Student: The target is a protein adenylyltransferase from Methanomicrobiaceae, with this sequence: MEPESAFPDLLKYDKNFEELCRKYKVSEMFIFGSAIRSDFDPEKSDIDIMVSFRKMTPAEHADSYFGLLEELEKYFGCNIDLLEKEAVKNPYLKKNIDESGVMVYASA

The starting design is a 68-residue minibinder: SEELRERAEDVIRRVRDEELRRRLRRLFARLFRLGLFRKIKAAINWMKTGDDAAREAVRAIREILARQ

The predicted pose of the binder on its target:
């Protein structure tokens, strides 16, 4: 299955994707929004991703956020809208991600 | 890009430290001048994270600009 044609459910079986998440100390990652819908066009749409990280210093946390973002853009070949779980304040968005978001990584 | 400018100002305005706000305005202005829109969006999203976000955004943006 090709990366641009693989919908989020299959990413958790991709060892390269798993290693990328582990490298940046991701705790959980969800894909949501247009990327989980049938009308998604990776050439025209951002992929919406919500992430949380393992505990680290503020400087390490910022380095992980920006480094992960760069690597995800390379991995998917399209623009990424990367949100931290703690920064999602809208309760309707939180509920939507909790109910329909696809978990693509969780650390052991 | 006008929407992105409004979003940047919104997150900067929420920063309570006046010195950090001035630094961020200057750094974002440089990002806009260079057309680094994806980096601008990422910095905006980062600044919504909470504690220490503004200070770390200053450091991260300076590193981004240094690599240009």
């Amino acid at each position: 299955m090709e990366p641009e044609s693989a919908f989020p459910d299959l990413l958790k079986y991709d060892k390269n994707f798993e290693e990328l998440c582990r490298k940046y100390k991701v705790s959980e990652m969800f894909i949501f929004g247009s990327a989980i819908r049938s009308d998604f066009d990776p050439e025209k749409s951002d992929i919406d991703i919500m992430v949380s990280f393992r505990k680290m210093t503020p400087a390490e946390h910022a380095d992980s956020y920006f480094g992960l973002l760069e690597e995800l853009e390379k991995y998917f070949g399209c623009n990424i809208d990367l949100l931290e779980k703690e920064a999602v304040k809208n309760p309707y968005l939180k509920k939507n991600i909790d109910e329909s978001g696809v978990m693509v990584y969780a650390s052991a | 890009s006008e929407e992105l400018r409004e979003r940047a100002e919104d997150v900067i305005r929420r920063v309570r430290d006046e010195e950090l706000r001035r630094r961020l305005r200057r750094l974002f202005a440089r990002l806009f001048r260079l057309g680094l829109f994806r980096k601008i969006k990422a910095a905006i999203n980062w600044m919504k994270t909470g504690d220490d976000a503004a200070r770390e955004a200053v450091r991260a943006i300076r590193e981004i600009l240094a690599r240009q």

How does it sit on the target?

Tutor: All the structures and outcomes we discuss are computed, and none is measured. The binder docks through helices 3 and 4. On helix 3, W46 lies against target H61, A62, Y65 and F66, and A42 makes a backbone hydrogen bond to that tyrosine. R38 reaches target E73 and N79, K41 forms salt bridges with target D46 and D81, and N45 and T49 follow the target strand from D81 to E84.

On helix 4, D52 and E56 rest near target P58, R59 pairs with target D63, and A60 touches target F66. Binder E63 sits close to the like-charged target D63.

Student: Taking that as the baseline, what does A60I do?

Tutor: Predicted affinity rises sharply, and this variant becomes the baseline. Both residues touch target F66, but isoleucine offers the aromatic ring more hydrocarbon surface, which probably improves the packing. The gain comes even though binder A42 loses its hydrogen bond to target Y65.

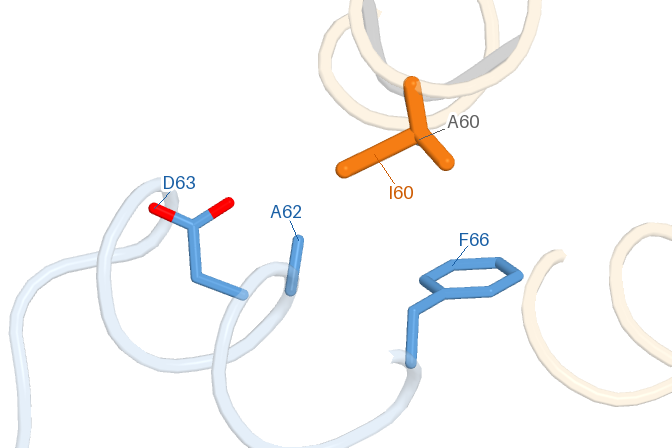
A60I beside target A62, D63 and F66, with the old side chain gray, the new one orange and target residues blue. The close-ups each come from a single predicted structure, whose polar contacts are dashed; the discussion ignores those that don't recur across predictions.

Student: What about A42L, on helix 3?

Tutor: Computed binding goes down a long way. In the baseline, A42 nestles against target F66; with leucine, the binder cannot be placed reliably. The likely reason is that this spot has room for a methyl group and little more. Alanine stays.

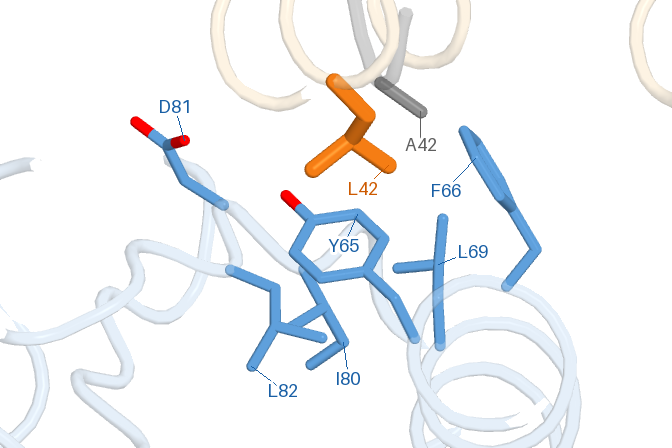
A42L with target Y65, F66, L69 and I80 to L82.

Student: How does R59K fare?

Tutor: It is expected to be a much weaker binder. Arginine makes both a salt bridge to target D63 and a hydrogen bond to the backbone of target A59, whereas the lysine variant has no dependable docking. Lysine keeps the charge, but may lack the reach and broad hydrogen-bonding head to serve both partners.

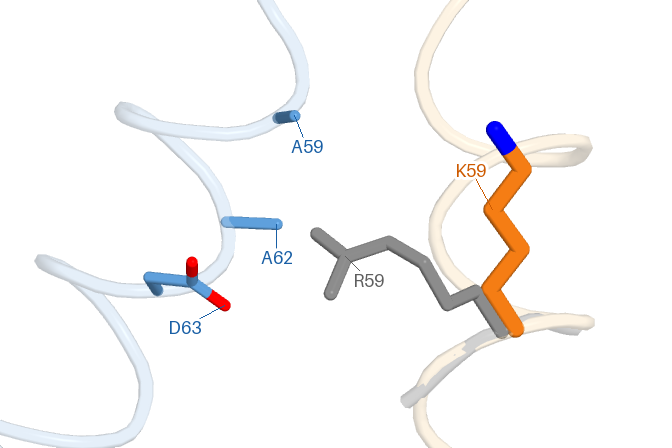
R59K near target A59, A62 and D63.

Student: And K41S+D52H+E56D?

Tutor: Predicted binding is greatly reduced, and the binder's placement becomes uncertain. Serine cannot replace the salt bridges from K41 to target D46 and D81, and aspartate shortens a side chain that lies along target P58, A59 and A62. D52 has no consistent contact in the baseline. This variant alone cannot apportion the blame.

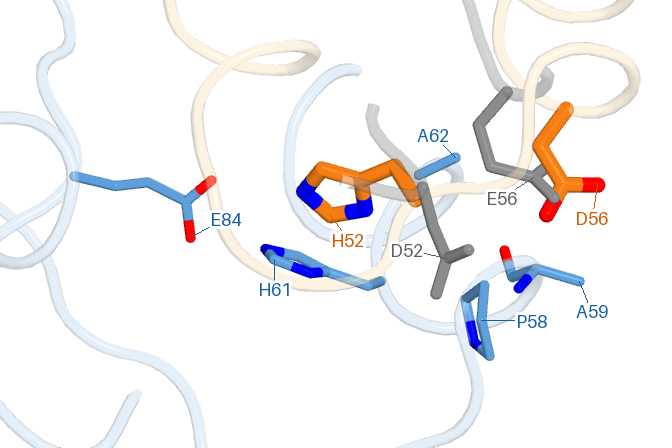
E56D and D52H with target P58, A59, H61, A62 and E84.

Student: What happens with R38H+W46M?

Tutor: The modelled interface deteriorates badly. R38 hydrogen-bonds to target N79 and W46 covers the patch around target Y65 and F66, but neither replacement holds a lasting contact. The binder shifts, K41 lets go of target D81, and R59 loses its bond to the target backbone. Either mutation could be responsible, and neither is kept.

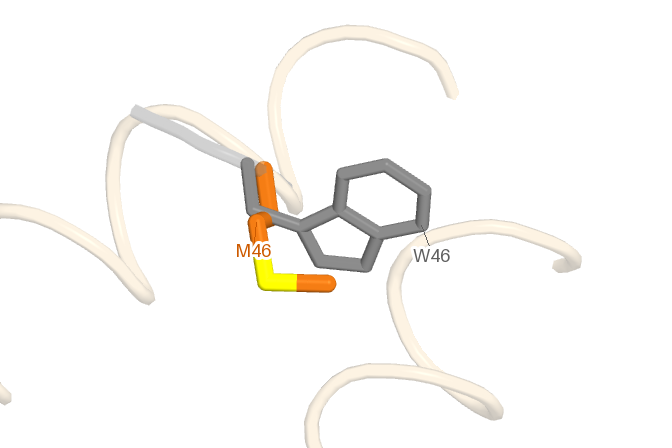
W46M, with the old binder laid onto the new pose and no target residue near enough to draw.

Student: What of N45L+K48R+E56K?

Tutor: Predicted affinity falls steeply, with no trustworthy arrangement of the complex. Leucine cannot make the hydrogen bond from N45 to target D81, and E56K reverses a charge beside target P58, A59 and A62. K48 only grazes target A87 and K89, so its mutation seems the mildest, though the effects are not separated.

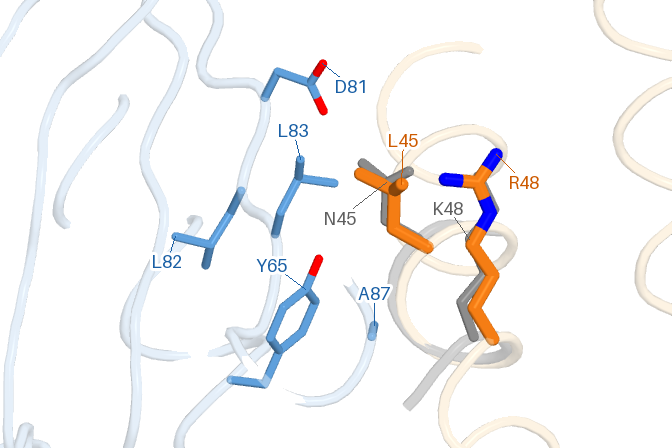
N45L and K48R laid onto the earlier design's pose, with target Y65, D81, L82, L83 and A87.

Student: And N45F by itself?

Tutor: Computed binding drops heavily. Asparagine hydrogen-bonds to target D81 while leaning on target L83, and the phenylalanine variant finds no convincing fit. A bulky nonpolar ring is probably a poor match for this strand's polar groups.

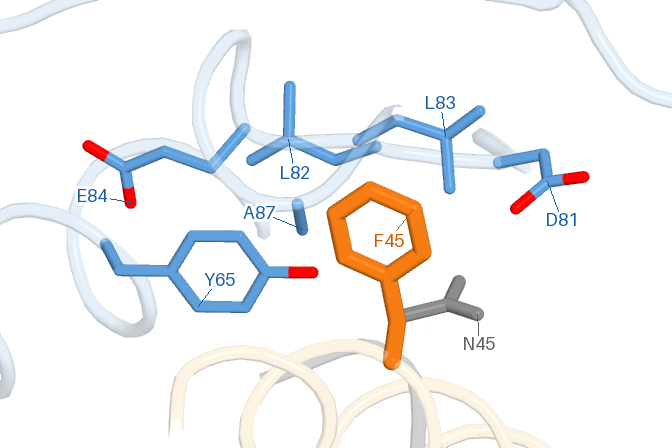
N45F laid onto the earlier design's pose, with target Y65, D81 to E84 and A87.

Student: How does W46H+T49K+E56R compare?

Tutor: Predicted binding is much reduced, leaving the docking in doubt. Histidine is smaller and more polar than the tryptophan covering target Y65 and F66. The other mutations add long, positive side chains where T49 meets target E84 and E56 meets target P58, A59 and A62. Any of the three could hurt. The baseline still carries only A60I.

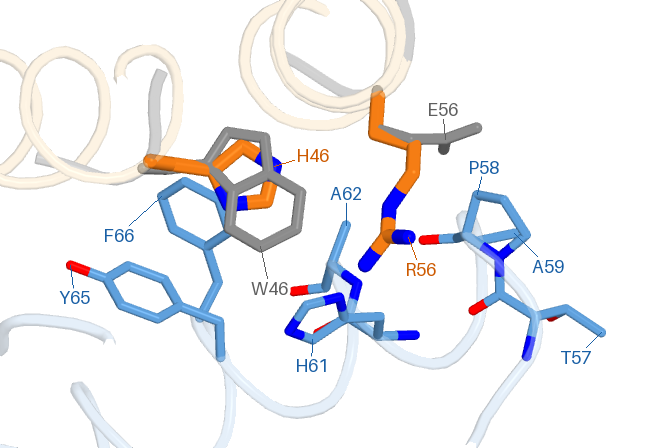
W46H and E56R laid onto the earlier design's pose, with target P58, A59, H61, A62, Y65 and F66.

Student: What does K48Q+T49N give?

Tutor: Predicted binding is improved, and both mutations enter the baseline. T49 simply rests on target E84, whereas asparagine hydrogen-bonds to it. Q48 remains peripheral, brushing target A87, and binder I60 now also reaches target A62. The new hydrogen bond may help, but neither mutation can be credited separately.

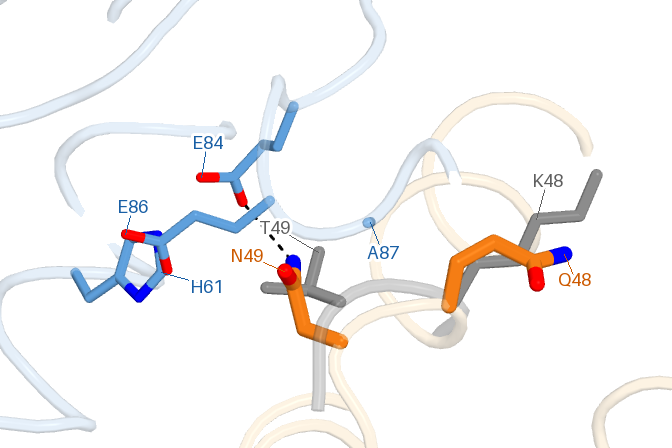
T49N and K48Q beside target H61, E84, E86 and A87.

Student: How about R38I+N49D?

Tutor: This is expected to be a far weaker binder, and its position on the target is unresolved. Isoleucine cannot reproduce the hydrogen bond from R38 to target N79. Aspartate replaces the amide beside target E84 with a negative charge, which that glutamate would plausibly repel.

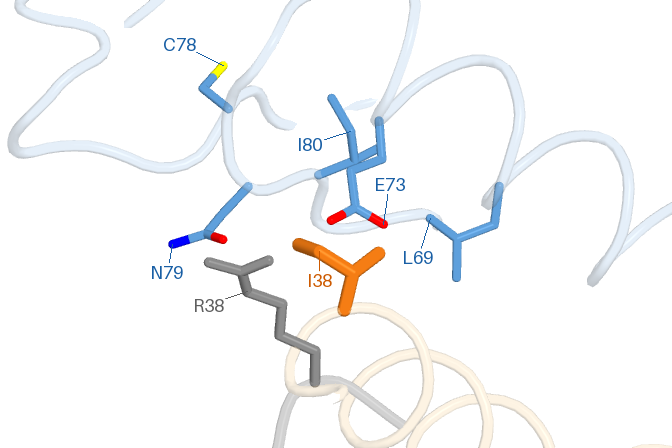
R38I with target L69, E73, C78, N79 and I80.

Student: What is the effect of R59H?

Tutor: Predicted affinity falls markedly. Histidine keeps neither the salt bridge to target D63 nor the bond to the backbone of target A59, and settles on no other partner. Being shorter and mostly uncharged, it is probably unable to do arginine's job.

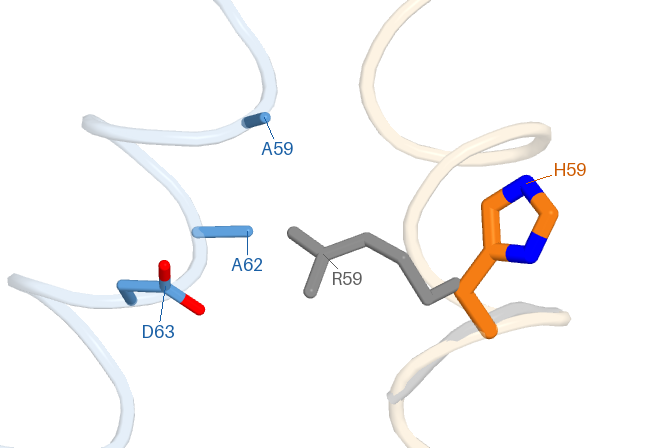
R59H near target A59, A62 and D63.

Student: And I60S?

Tutor: Computed binding goes down sharply. Isoleucine spans target A62 and F66, while serine touches only F66. Together with the alanine comparison, this suggests that the site needs nonpolar bulk.

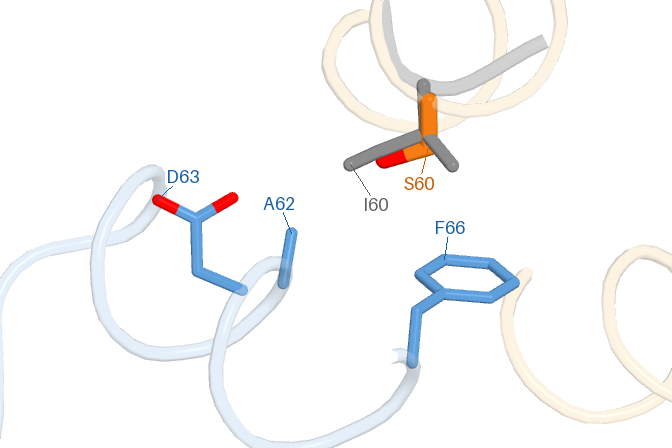
I60S beside target A62, D63 and F66.

Student: What does E56D do on its own?

Tutor: The modelled interface deteriorates greatly. Glutamate lies along target P58, A59 and A62, but aspartate reaches only A62. Binder R59 also loses its bond to the target backbone, and I60 parts from target A62. Since the charge is the same, length appears to be what matters.

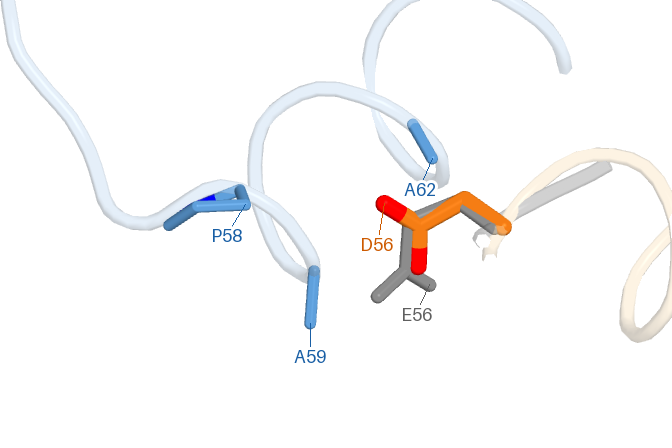
E56D with target P58, A59 and A62.

Student: How does A42P+A43L+D52P turn out?

Tutor: Predicted binding is substantially reduced. Position 42 trades target F66 for L69, L43 presses on F66 where alanine only skims it, and position 52 loses its faint touch on target P58. Elsewhere, K41 no longer leans on target D81, N45 loses a bond to the backbone of target L82, and E56 leaves target P58. Prolines may distort both contact helices, though the leucine could also contribute.

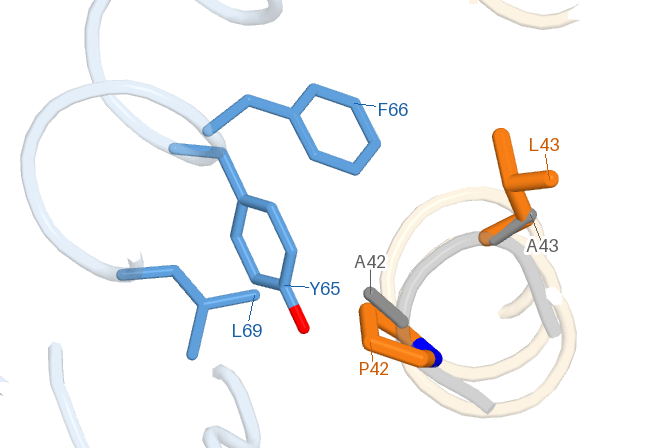
A42P and A43L with target Y65, F66 and L69.

Student: What about R38V+E56A?

Tutor: It is expected to be a much weaker binder. Valine still touches target N79 but cannot hydrogen-bond to it, and alanine gives up glutamate's broad contact, merely grazing target A62. The K41 salt bridge to target D81 goes, as do the links from R59 to target A59 and from I60 to target A62. A new salt bridge from K39 to target E73 and a restored A42 bond to target Y65 evidently do not compensate.

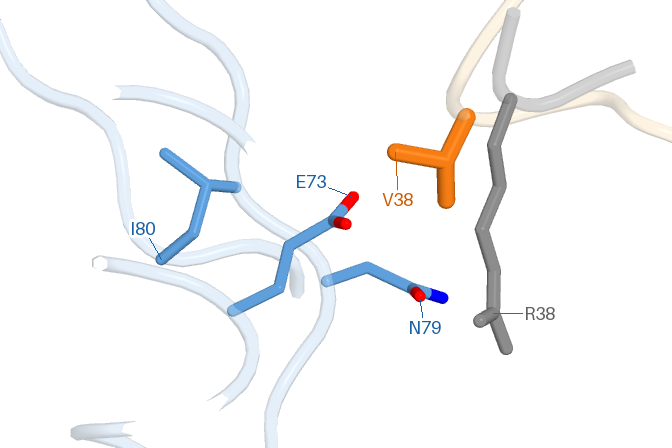
R38V near target E73, N79 and I80.

Student: And R13E+W46F+N49T?

Tutor: Computed binding goes up, and this becomes the baseline. Phenylalanine covers target H61, A62, Y65 and F66 just as tryptophan does, so the smaller ring seems sufficient. Threonine, back at 49, exchanges the hydrogen bond for packing against target H61, E84 and E86. Position 13, on helix 1, has no persistent target contact either way, so the contacts explain no role for it. The gain belongs to the three together.

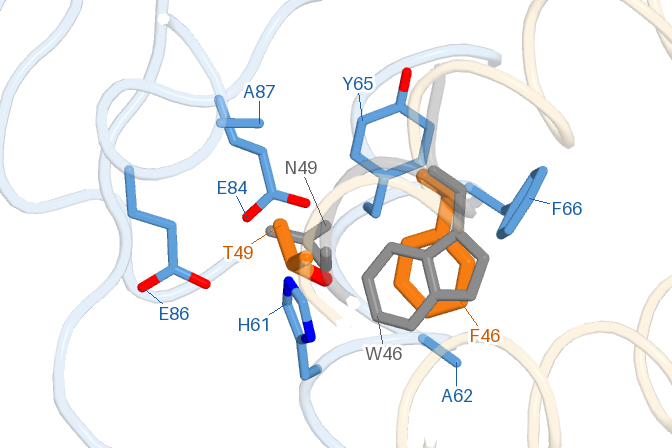
W46F and N49T with target H61, A62, Y65, F66, E84, E86 and A87.

Student: What happens with R38H+T49K+D52L?

Tutor: Predicted affinity falls, and the baseline stands. H38 keeps the contact with target N79, adds I80 and hydrogen-bonds to E73. However, K49 retains only target H61, losing E84 and E86, and L52 sits more loosely on target P58 than aspartate does. Those losses may outweigh the new contacts.

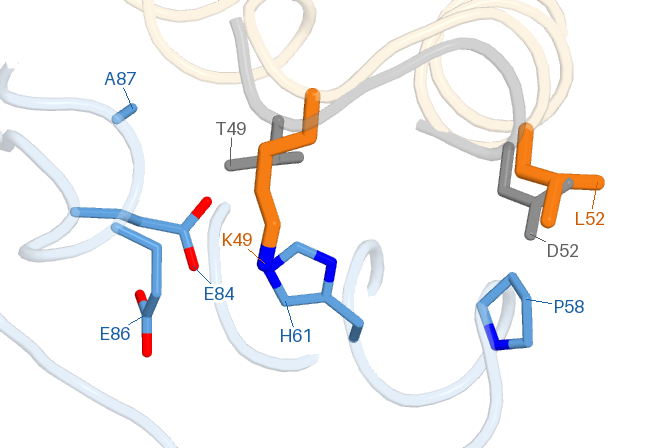
T49K and D52L with target P58, H61, E84, E86 and A87.

Student: Which design ranks highest overall?

Tutor: The one carrying R13E+W46F+K48Q+I60 in place of the starting residues, with A60I as its one separately assessed gain. It is expected to be a far stronger binder than the start, and its interface is modelled with confidence. Its sequence is: SEELRERAEDVIERVRDEELRRRLRRLFARLFRLGLFRKIKAAINFMQTGDDAAREAVRIIREILARQ

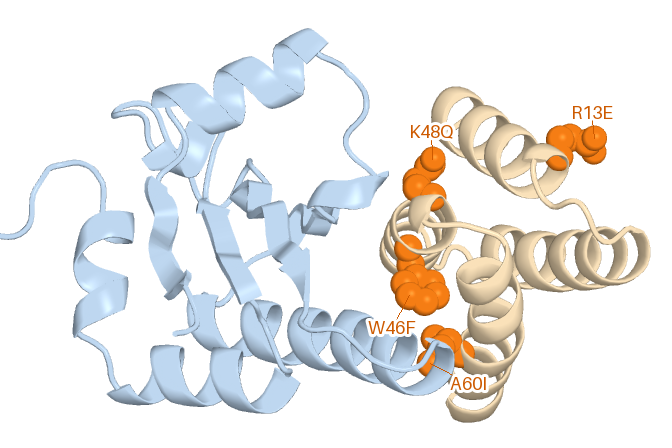
The whole final complex, with the target pale blue, the binder pale orange and side chains that differ from the start as orange spheres.

Student: So what does this target want from a binder?

Tutor: The predictions favor nonpolar cover for the target helix bearing A62, Y65 and F66: a hydrophobic aromatic ring at binder position 46, isoleucine at 60 and a small alanine at 42. Around that core, they favor K41 pairing with target D46 and D81, N45 hydrogen-bonding to the target strand, and R38 beside target N79. On helix 4, they prefer the full length of glutamate at 56 and arginine at 59, facing target D63. Threonine or asparagine suits 49, next to target E84.

They disfavor bulk at 42, nonpolar residues at 45, small residues at 60, and even the conservative E56D and R59K. Charges at 49 and prolines in the contact helices also look best avoided, though that evidence, like the case for R38 and K41, comes only from combined mutations.